# Reading a Helical Interface: the VbhA Antitoxin Domain

The target is the antitoxin VbhA domain-containing protein from Antrihabitans.

Target sequence: MTIPTLTELARQRAHVRRERSRRRAEAMLRHPASGLHTSHAPALEADESRLQQQLLDGEIAPAVYQAEMRRLAMLAKQPVL

Starting design: MSAKKRFAKRLIPIIDKSIEAAGYSPEESLEKKSELNVKVVKLVQKKDKELSEEEKEELVEKVKEADPDEAEDILDEYLS

Modelled complex:
Amino acid sequence: MTIPTLTELARQRAHVRRERSRRRAEAMLRHPASGLHTSHAPALEADESRLQQQLLDGEIAPAVYQAEMRRLAMLAKQPVL
Amino acid sequence: MSAKKRFAKRLIPIIDKSIEAAGYSPEESLEKKSELNVKVVKLVQKKDKELSEEEKEELVEKVKEADPDEAEDILDEYLS
Repeated sequence: MTIPTLTELARQRAHVRRERSRRRAEAMLRHPASGLHTSHAPALEADESRLQQQLLDGEIAPAVYQAEMRRLAMLAKQPVL
Repeated sequence: MSAKKRFAKRLIPIIDKSIEAAGYSPEESLEKKSELNVKVVKLVQKKDKELSEEEKEELVEKVKEADPDEAEDILDEYLS
């Protein structure tokens, strides 16, 4: 396994960024609301913001923050009906 | 707000915007944010006294120009 140099990483990332820009434009045409914001449900967004503030304030440990964010990620993967 | 929180509050929105622009799925976005935000807080807590203000500004500028994968590599380098 070879670790890329910074120069190689920069070149790869320039290519990836151009491809991502194209994909984002295509996604906006197919999913206009989703394309402007790669968003999740508003309730999840509020929970994410609260957890971030708690992490920054030192009110929760990093491990607790990660566990809670993982739960939000699982909810975002599985839509609630 | 302490100086440590101010430094973290500069980095976290930059990283969040980079993740939002990257086109990840909602699940991947939240996982990426979780990993990177924790690394930022750990970096601030562990290295705040070891980094000069100039070095902190340099880190912010590097992260500003980075996509999420680059930002992770940058943070890992400082944490190592």

The structures and binding effects described here are all computer predictions; none has been measured.

## Helix 1, helix 3 and the loops between helices

Round 1. The starting design is the first current lead. What happens when A21Q + E27W + E65W are made together, on the binder's helices 1, 2 and 3?

Result: the trio is predicted to be neutral, so the starting design stays the current lead. Q21, like A21, finds no lasting partner on the target. E27 already lies against the target's A73 and K77, and W27 adds A76. W65 brings a backbone hydrogen bond to the target's R17 where E65 had nothing. The larger surface at position 27 apparently adds little, though the three mutations cannot be separated.

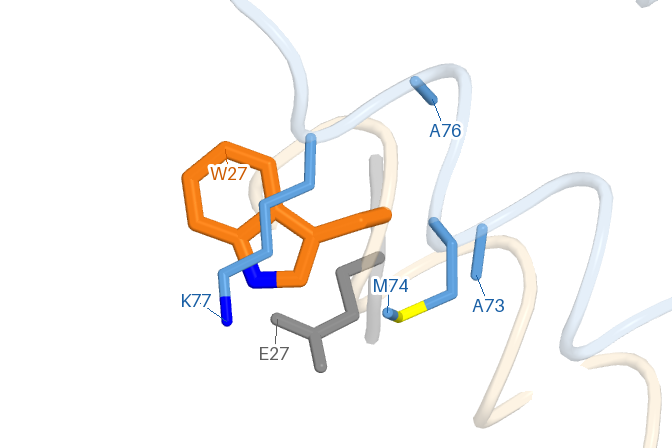
Close-up of E27W, old side chain gray and new one orange, with the target's A73, M74, A76 and K77 in blue. Each close-up shows one of several predicted models, with close polar atoms joined by dashes; only those that persist from model to model count as bonds in the text.

Round 2. K17 sits on helix 1 of the binder. Does reversing its charge with K17E change the prediction?

Result: predicted affinity stays about level, and K17E is not carried forward. Neither the lysine nor the glutamate holds a target residue, although the modelled pose shifts somewhat. With no partner at this position, the sign of the charge probably matters little.

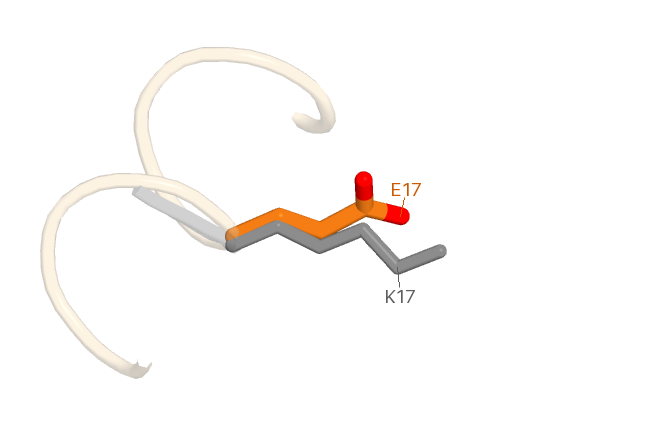
Close-up of K17E, with the old binder laid onto the new pose; no target residue is close enough to be drawn.

Round 3. D67 lies in a loop of the binder. What does the smaller, uncharged side chain of D67S do?

Result: D67S is predicted to leave binding essentially unchanged, and the current lead keeps its aspartate. D67 makes only slight contact with the target's R17, and S67 makes none. The pose moves a little as well. An acid near an arginine sounds valuable, but a contact this marginal probably contributes little.

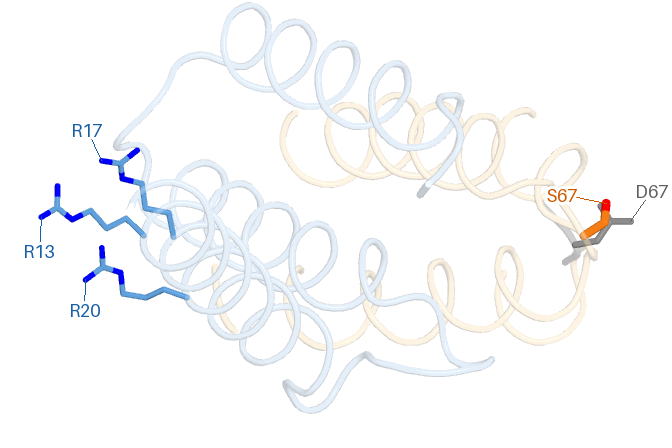
Close-up of D67S, with the target's R13, R17 and R20 drawn.

## The middle of helix 2 and the helix 4 end

Round 4. A8M is on helix 1 and L30R is on helix 2. Does this pair improve the current lead?

Result: the pair is predicted to bind more tightly to nothing; predicted affinity falls, and both mutations are dropped. M8 gains a firm contact with the target's L56, while K9 loses its own contact there. L30 lies among the target's E48, M69, L72 and A73. R30 still touches M69, L72 and A73, reaches L44, and forms a salt bridge with E48. The likely cost is a charged group placed among largely nonpolar side chains, though A8M may share the blame.

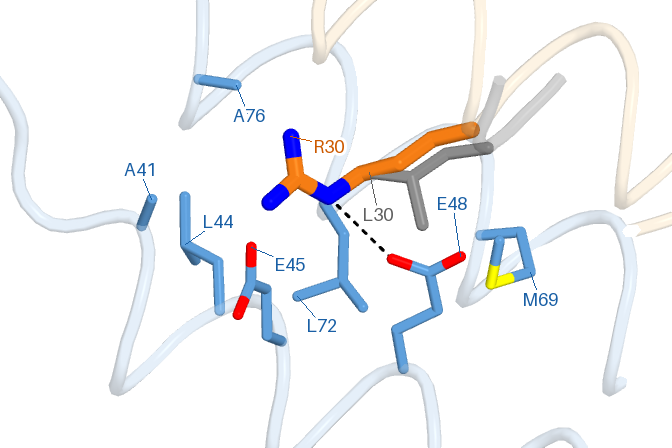
Close-up of L30R, with the target's A41, L44, E45, E48, M69, L72 and A76 drawn.

Round 5. A66E sits in a loop, with D69L and E70N on helix 4 of the binder. What is the combined effect of moving the acids around?

Result: binding is predicted to be unaffected, and the starting design remains the current lead. D69 and E70 begin with salt bridges to the target's R20 and R17. L69 loses its partner, while N70 and the new E66 both rest against R17. The acid at 66 may offset part of what is lost, but the round cannot show which mutation does what, and the pose shifts too.

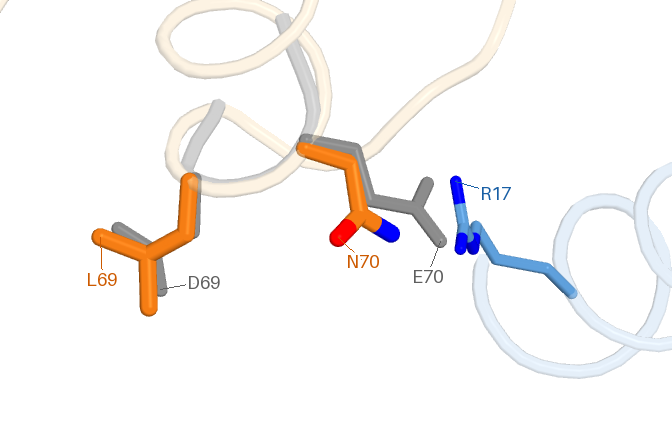
Close-up of E70N and D69L, with the old binder laid onto the new pose and the target's R17 drawn.

Round 6. Position 65, on helix 3, returns alone as E65Y. Does an aromatic residue help here by itself?

Result: E65Y is predicted to be neutral and is not kept. Neither E65 nor Y65 has a lasting contact with the target in this comparison. A large aromatic ring can only add to an interface if it meets something, which probably explains the flat outcome.

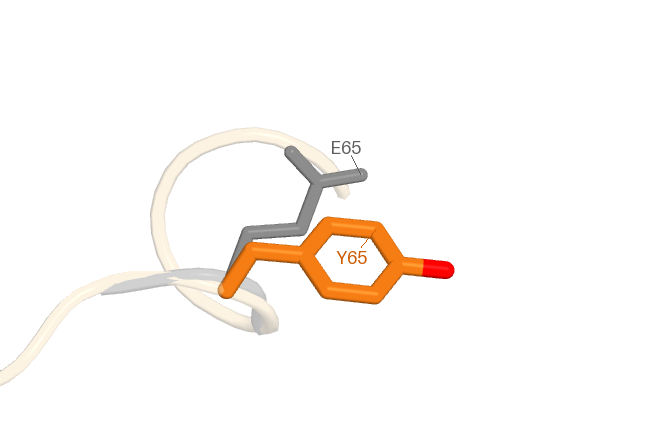
Close-up of E65Y, with the old binder laid onto the new pose; no target residue is close enough to be drawn.

Round 7. A22 is near the end of helix 1. What does trimming it to glycine, A22G, do?

Result: no real change in predicted affinity follows, and A22 stays in the current lead. The alanine only grazes the target's R24, and G22 loses even that. Removing one small methyl group from so light a contact probably costs little.

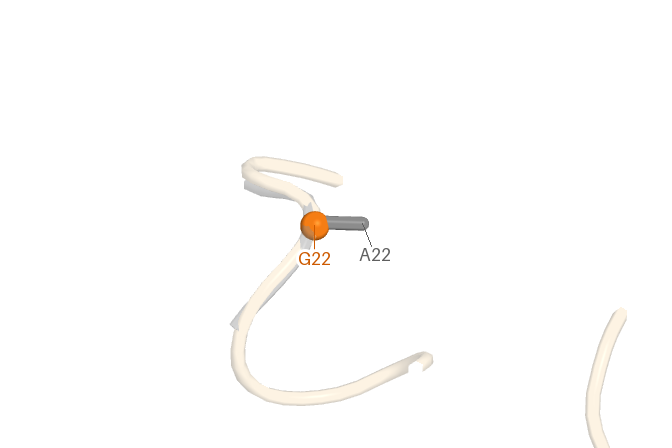
Close-up of A22G, with the old binder laid onto the new pose; no target residue is close enough to be drawn.

## Helix 1 facing Q52, and helix 2 facing L55

Round 8. I14K and D16N are both on helix 1 of the binder. How does the pair compare with the current lead?

Result: predicted affinity increases, and I14K + D16N are carried forward together as the new current lead. Position 14 has no lasting target contact before or after. D16 hydrogen-bonds to the target's Q52, and N16 keeps that bond without the negative charge. The listed contacts therefore do not explain the gain, and neither mutation can claim it alone.

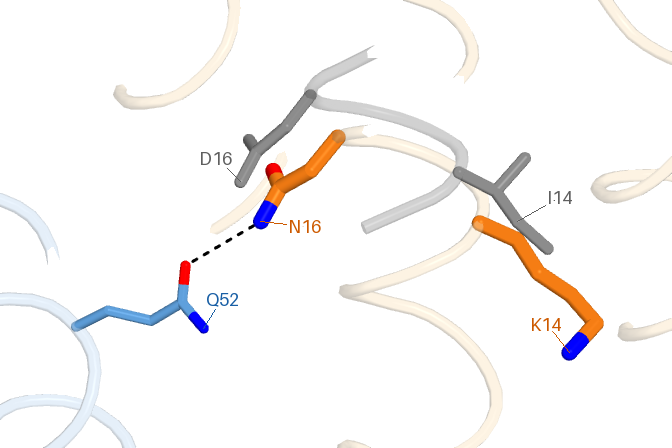
Close-up of D16N and I14K, with the target's Q52 drawn.

Round 9. V41 is on helix 2. What does the much larger, aromatic side chain of V41Y do?

Result: V41Y is predicted to boost binding, and it joins the current lead. V41 touches the target's L55; Y41 keeps that contact and adds P62. Because this mutation is made alone, the predicted gain belongs to it. The likely reason is size: a tyrosine ring offers more surface to these two nonpolar residues than valine can.

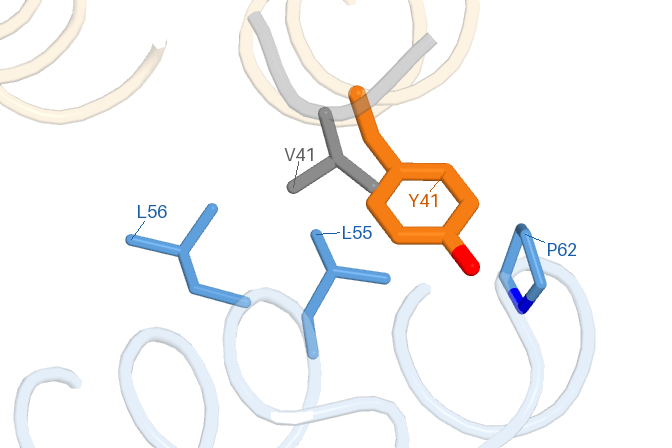
Close-up of V41Y, with the target's L55, L56 and P62 drawn.

Round 10. G23 lies in the loop after helix 1. Does giving it a side chain, through G23Q, help?

Result: G23Q is predicted to make no clear difference, so the current lead keeps G23. The glycine has only a faint contact with the target's R24. Q23 meets R24 more fully, and its backbone forms a hydrogen bond to it. More contact does not bring a better prediction here, and the contacts do not say why.

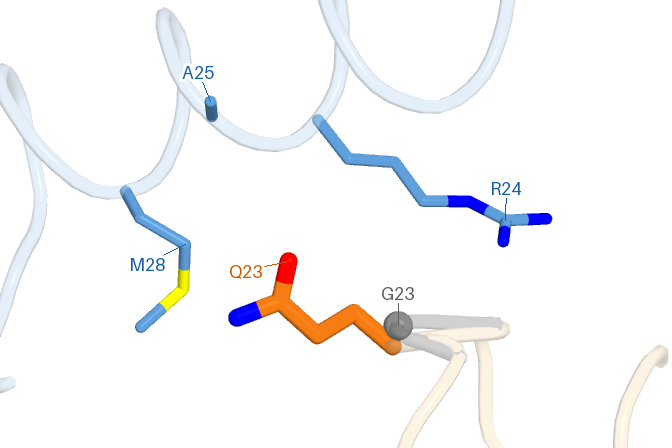
Close-up of G23Q, with the old binder laid onto the new pose and the target's R24, A25 and M28 drawn.

Round 11. Two helix 2 positions change together: S34A, and Y41V, which restores the original valine. What happens to the current lead?

Result: predicted affinity decreases, and both mutations are rejected. A34 keeps the serine's contact with the target's M69 and adds Q66, while V41 retains L55 but gives up P62. The loss of aromatic surface at 41 fits the gain seen when tyrosine was introduced there. S34A may also contribute, and this round does not separate the two.

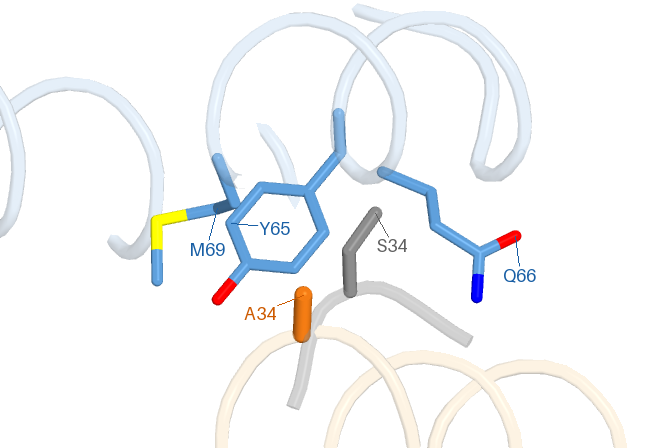
Close-up of S34A, with the target's Y65, Q66 and M69 drawn.

## Along helix 2, from L30 to Y41

Round 12. L30F + S34V + N37F put three more nonpolar side chains on helix 2. Is a greasier helix a better one?

Result: the trio is predicted to bind much more weakly, and the current lead is unchanged. F30 touches the same target residues as L30: E48, M69, L72 and A73. V34 adds Y65 and Q66 to M69. F37 still meets Y65 and reaches Q52, but the hydrogen bond from N37 to Y65 is gone. The pose also shifts: E27 and E31 leave A73 and V38 leaves Q66, while A8 gains L56, E27 a salt bridge with K77, and E70 a contact with R17. The added bulk may disturb the fit, but no single mutation can be blamed.

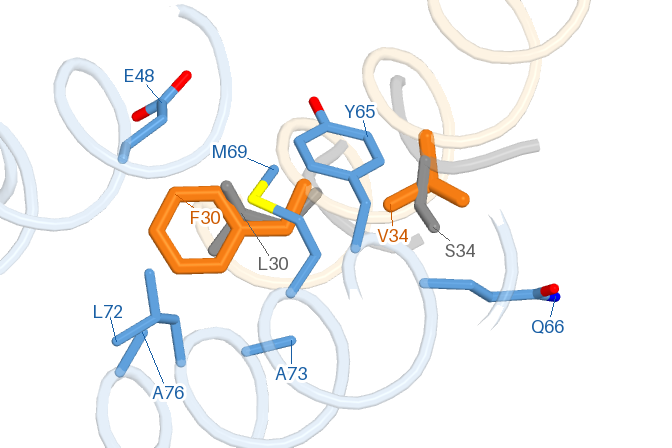
Close-up of L30F and S34V, with the target's E48, Y65, Q66, M69, L72, A73 and A76 drawn.

Round 13. E31K + K33G + Y41A also fall on helix 2. What is their joint effect on the current lead?

Result: predicted affinity drops sharply, and none of the three is kept. E31 has a salt bridge with the target's R70 and a contact with A73; K31 has neither. K33 loses its salt bridge with E48 on becoming glycine. A41 touches L55 and L56 but no longer P62. Elsewhere, N16 loses its bond to Q52, E27 its contact with A73 and L30 its contact with E48, against new links from A8 to L56 and E27 to K77. Losing two charge pairs probably hurts, though the individual shares are unknown.

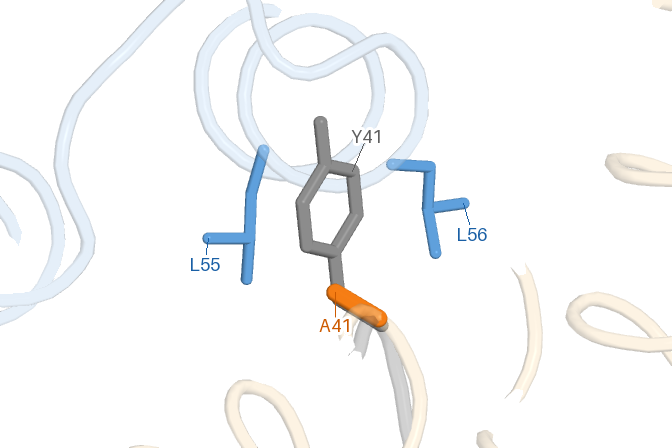
Close-up of Y41A, with the old binder laid onto the new pose and the target's L55 and L56 drawn.

Round 14. K9I is on helix 1, E31M on helix 2 and E65Y on helix 3. How do they fare together?

Result: the trio is predicted to be beneficial and becomes the new current lead. I9 gives up the lysine's contact with the target's L56. M31 loses the salt bridge with R70 but still lies against R70 and A73. Y65 now makes a backbone hydrogen bond to R18. Methionine's long nonpolar side chain plausibly suits A73 and the carbon chain of R70. E65Y was neutral alone in the starting design, but the credit here remains shared.

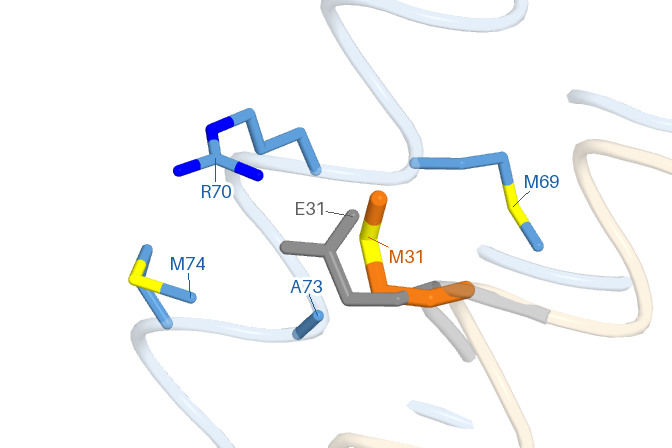
Close-up of E31M, with the target's M69, R70, A73 and M74 drawn.

## From the start of helix 1 to helix 4

Round 15. K4 is near the start of helix 1. Does K4R, which keeps the positive charge, alter the prediction?

Result: K4R is predicted to be neutral, and the current lead keeps its lysine. Neither side chain has a lasting target contact. Swapping one positive residue for another, away from any partner, would be expected to do little.

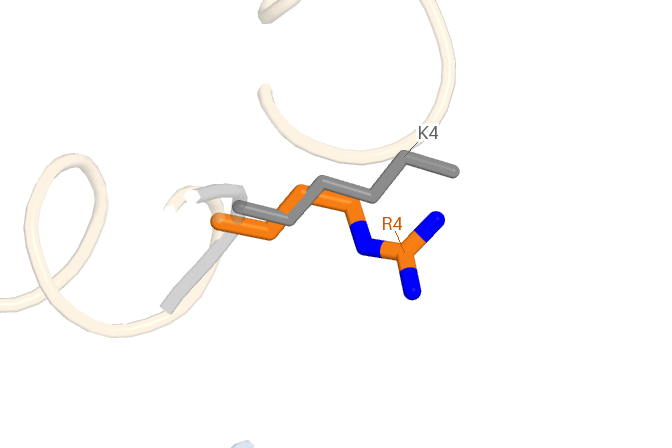
Close-up of K4R; no target residue is close enough to be drawn.

Round 16. K4R returns with S34A on helix 2 and E55Q on helix 3. What does the combination do?

Result: this combination is predicted to diminish binding, and it is set aside. Positions 4 and 55 lack target contacts before and after. A34 keeps M69, adds Q66 and gains a backbone hydrogen bond to Q66, while K33 gains a contact with E48. The contacts look richer, so they do not explain the fall. K4R was neutral alone, which leaves S34A, E55Q or the combination under suspicion.

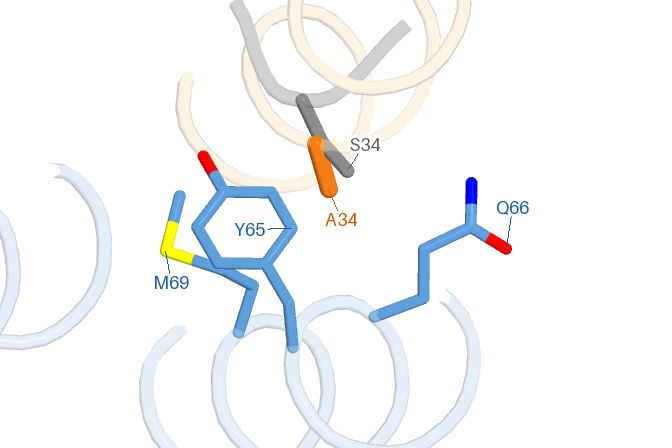
Close-up of S34A, with the target's Y65, Q66 and M69 drawn.

Round 17. S34A + V38A shorten two side chains on helix 2. Can the current lead spare them?

Result: predicted affinity falls, and S34 and V38 both stay. A34 keeps the contact with the target's M69. V38 touches P62, Y65 and Q66, whereas A38 holds only Q66. I9 gains L56 as the pose shifts. The smaller nonpolar surface at 38 is a plausible cause, but S34A is present too.

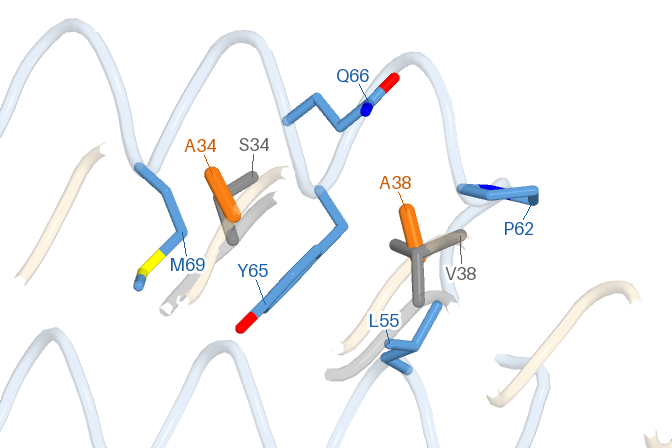
Close-up of V38A and S34A, with the target's L55, P62, Y65, Q66 and M69 drawn.

Round 18. M31L + E35D are two conservative mutations on helix 2. Do they matter?

Result: the pair is predicted to be neutral, and the current lead keeps M31 and E35. L31 meets the same target residues as M31, R70 and A73. Position 35 only brushes Q66 with either acid. Similar size and polarity at 31, and the same charge at 35, probably account for the level result.

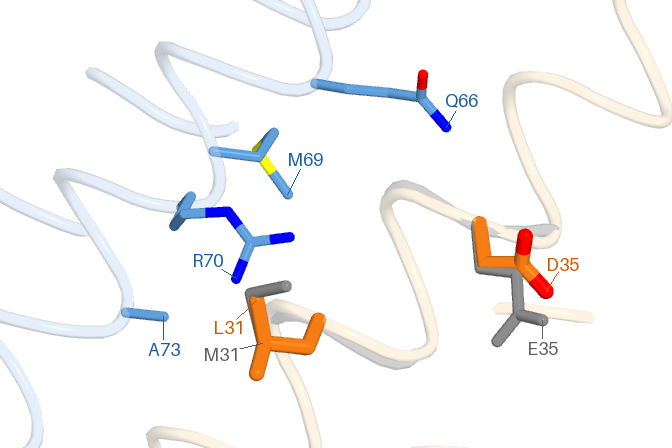
Close-up of M31L and E35D, with the target's Q66, M69, R70 and A73 drawn.

Round 19. D73 is on helix 4. What does replacing its charge with a nonpolar side chain, D73L, do?

Result: D73L leaves predicted affinity about where it was, and it is not adopted. D73 has a salt bridge with the target's R13 in the starting design, but in the current lead that link is no longer present. L73 finds no lasting contact either, and the pose shifts. With the charge pair already absent, there is probably little left to lose.

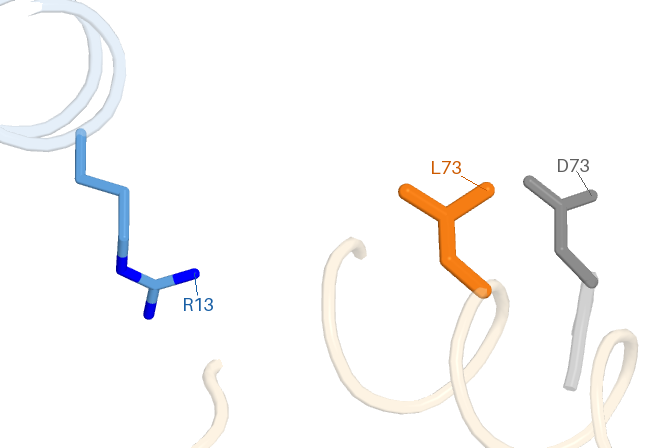
Close-up of D73L, with the target's R13 drawn.

## The overall best design

The best design is the lead from round 14. It carries K9I, I14K, D16N, E31M, V41Y and E65Y, and is predicted to bind far more tightly than the starting design.

Final design: MSAKKRFAIRLIPKINKSIEAAGYSPEESLMKKSELNVKVYKLVQKKDKELSEEEKEELVEKVKYADPDEAEDILDEYLS

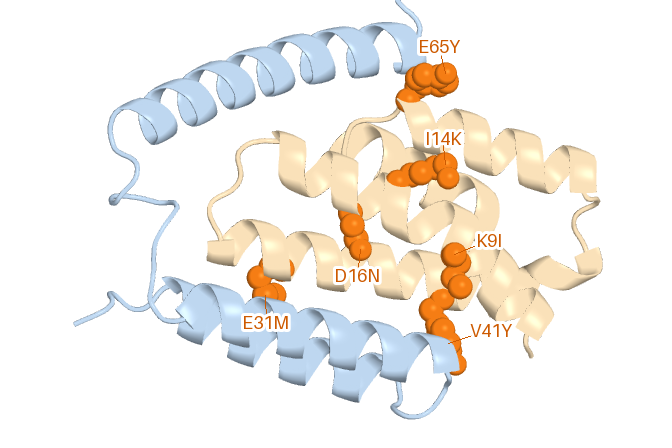
The whole final complex, target pale blue and binder pale orange, with the side chains that differ from the start as orange spheres.

## What this target wants from a binder

The predictions favor a binder whose helix 2 carries most of the interface. Position 41 gives the clearest lesson: tyrosine, which meets the target's L55 and P62, improves on valine when tested alone, and both rounds that remove it lose.

Position 30 favors leucine against M69, L72 and A73. Arginine and phenylalanine both appear in losing rounds, though always with other mutations. Position 31 favors a medium-sized nonpolar side chain beside R70 and A73: methionine arrives in a winning trio and leucine matches it, while lysine appears only in a large loss. Valine at 38 and asparagine at 37 also look worth keeping, on evidence that is likewise shared.

S34 deserves caution. Every round that changes it, to alanine or valine, loses, yet never with S34 changed alone, and the contacts do not show why serine would be preferred.

Charge seems best used where it has a partner. K33 pairs with the target's E48, and its loss accompanies a steep predicted fall. K5 pairs with D57 but is never varied, so its importance is untested. On helix 1, N16 keeps a hydrogen bond to Q52 without the original aspartate's charge.

Positions 4, 17, 22, 23, 67 and 73 tolerate the single mutations tried, so they offer little predicted leverage. What to avoid is a charge in the nonpolar patch around L30, a small side chain at 41, and several bulky replacements on helix 2 at once. A longer contact list is no guarantee: several rounds gain contacts and still show no predicted benefit.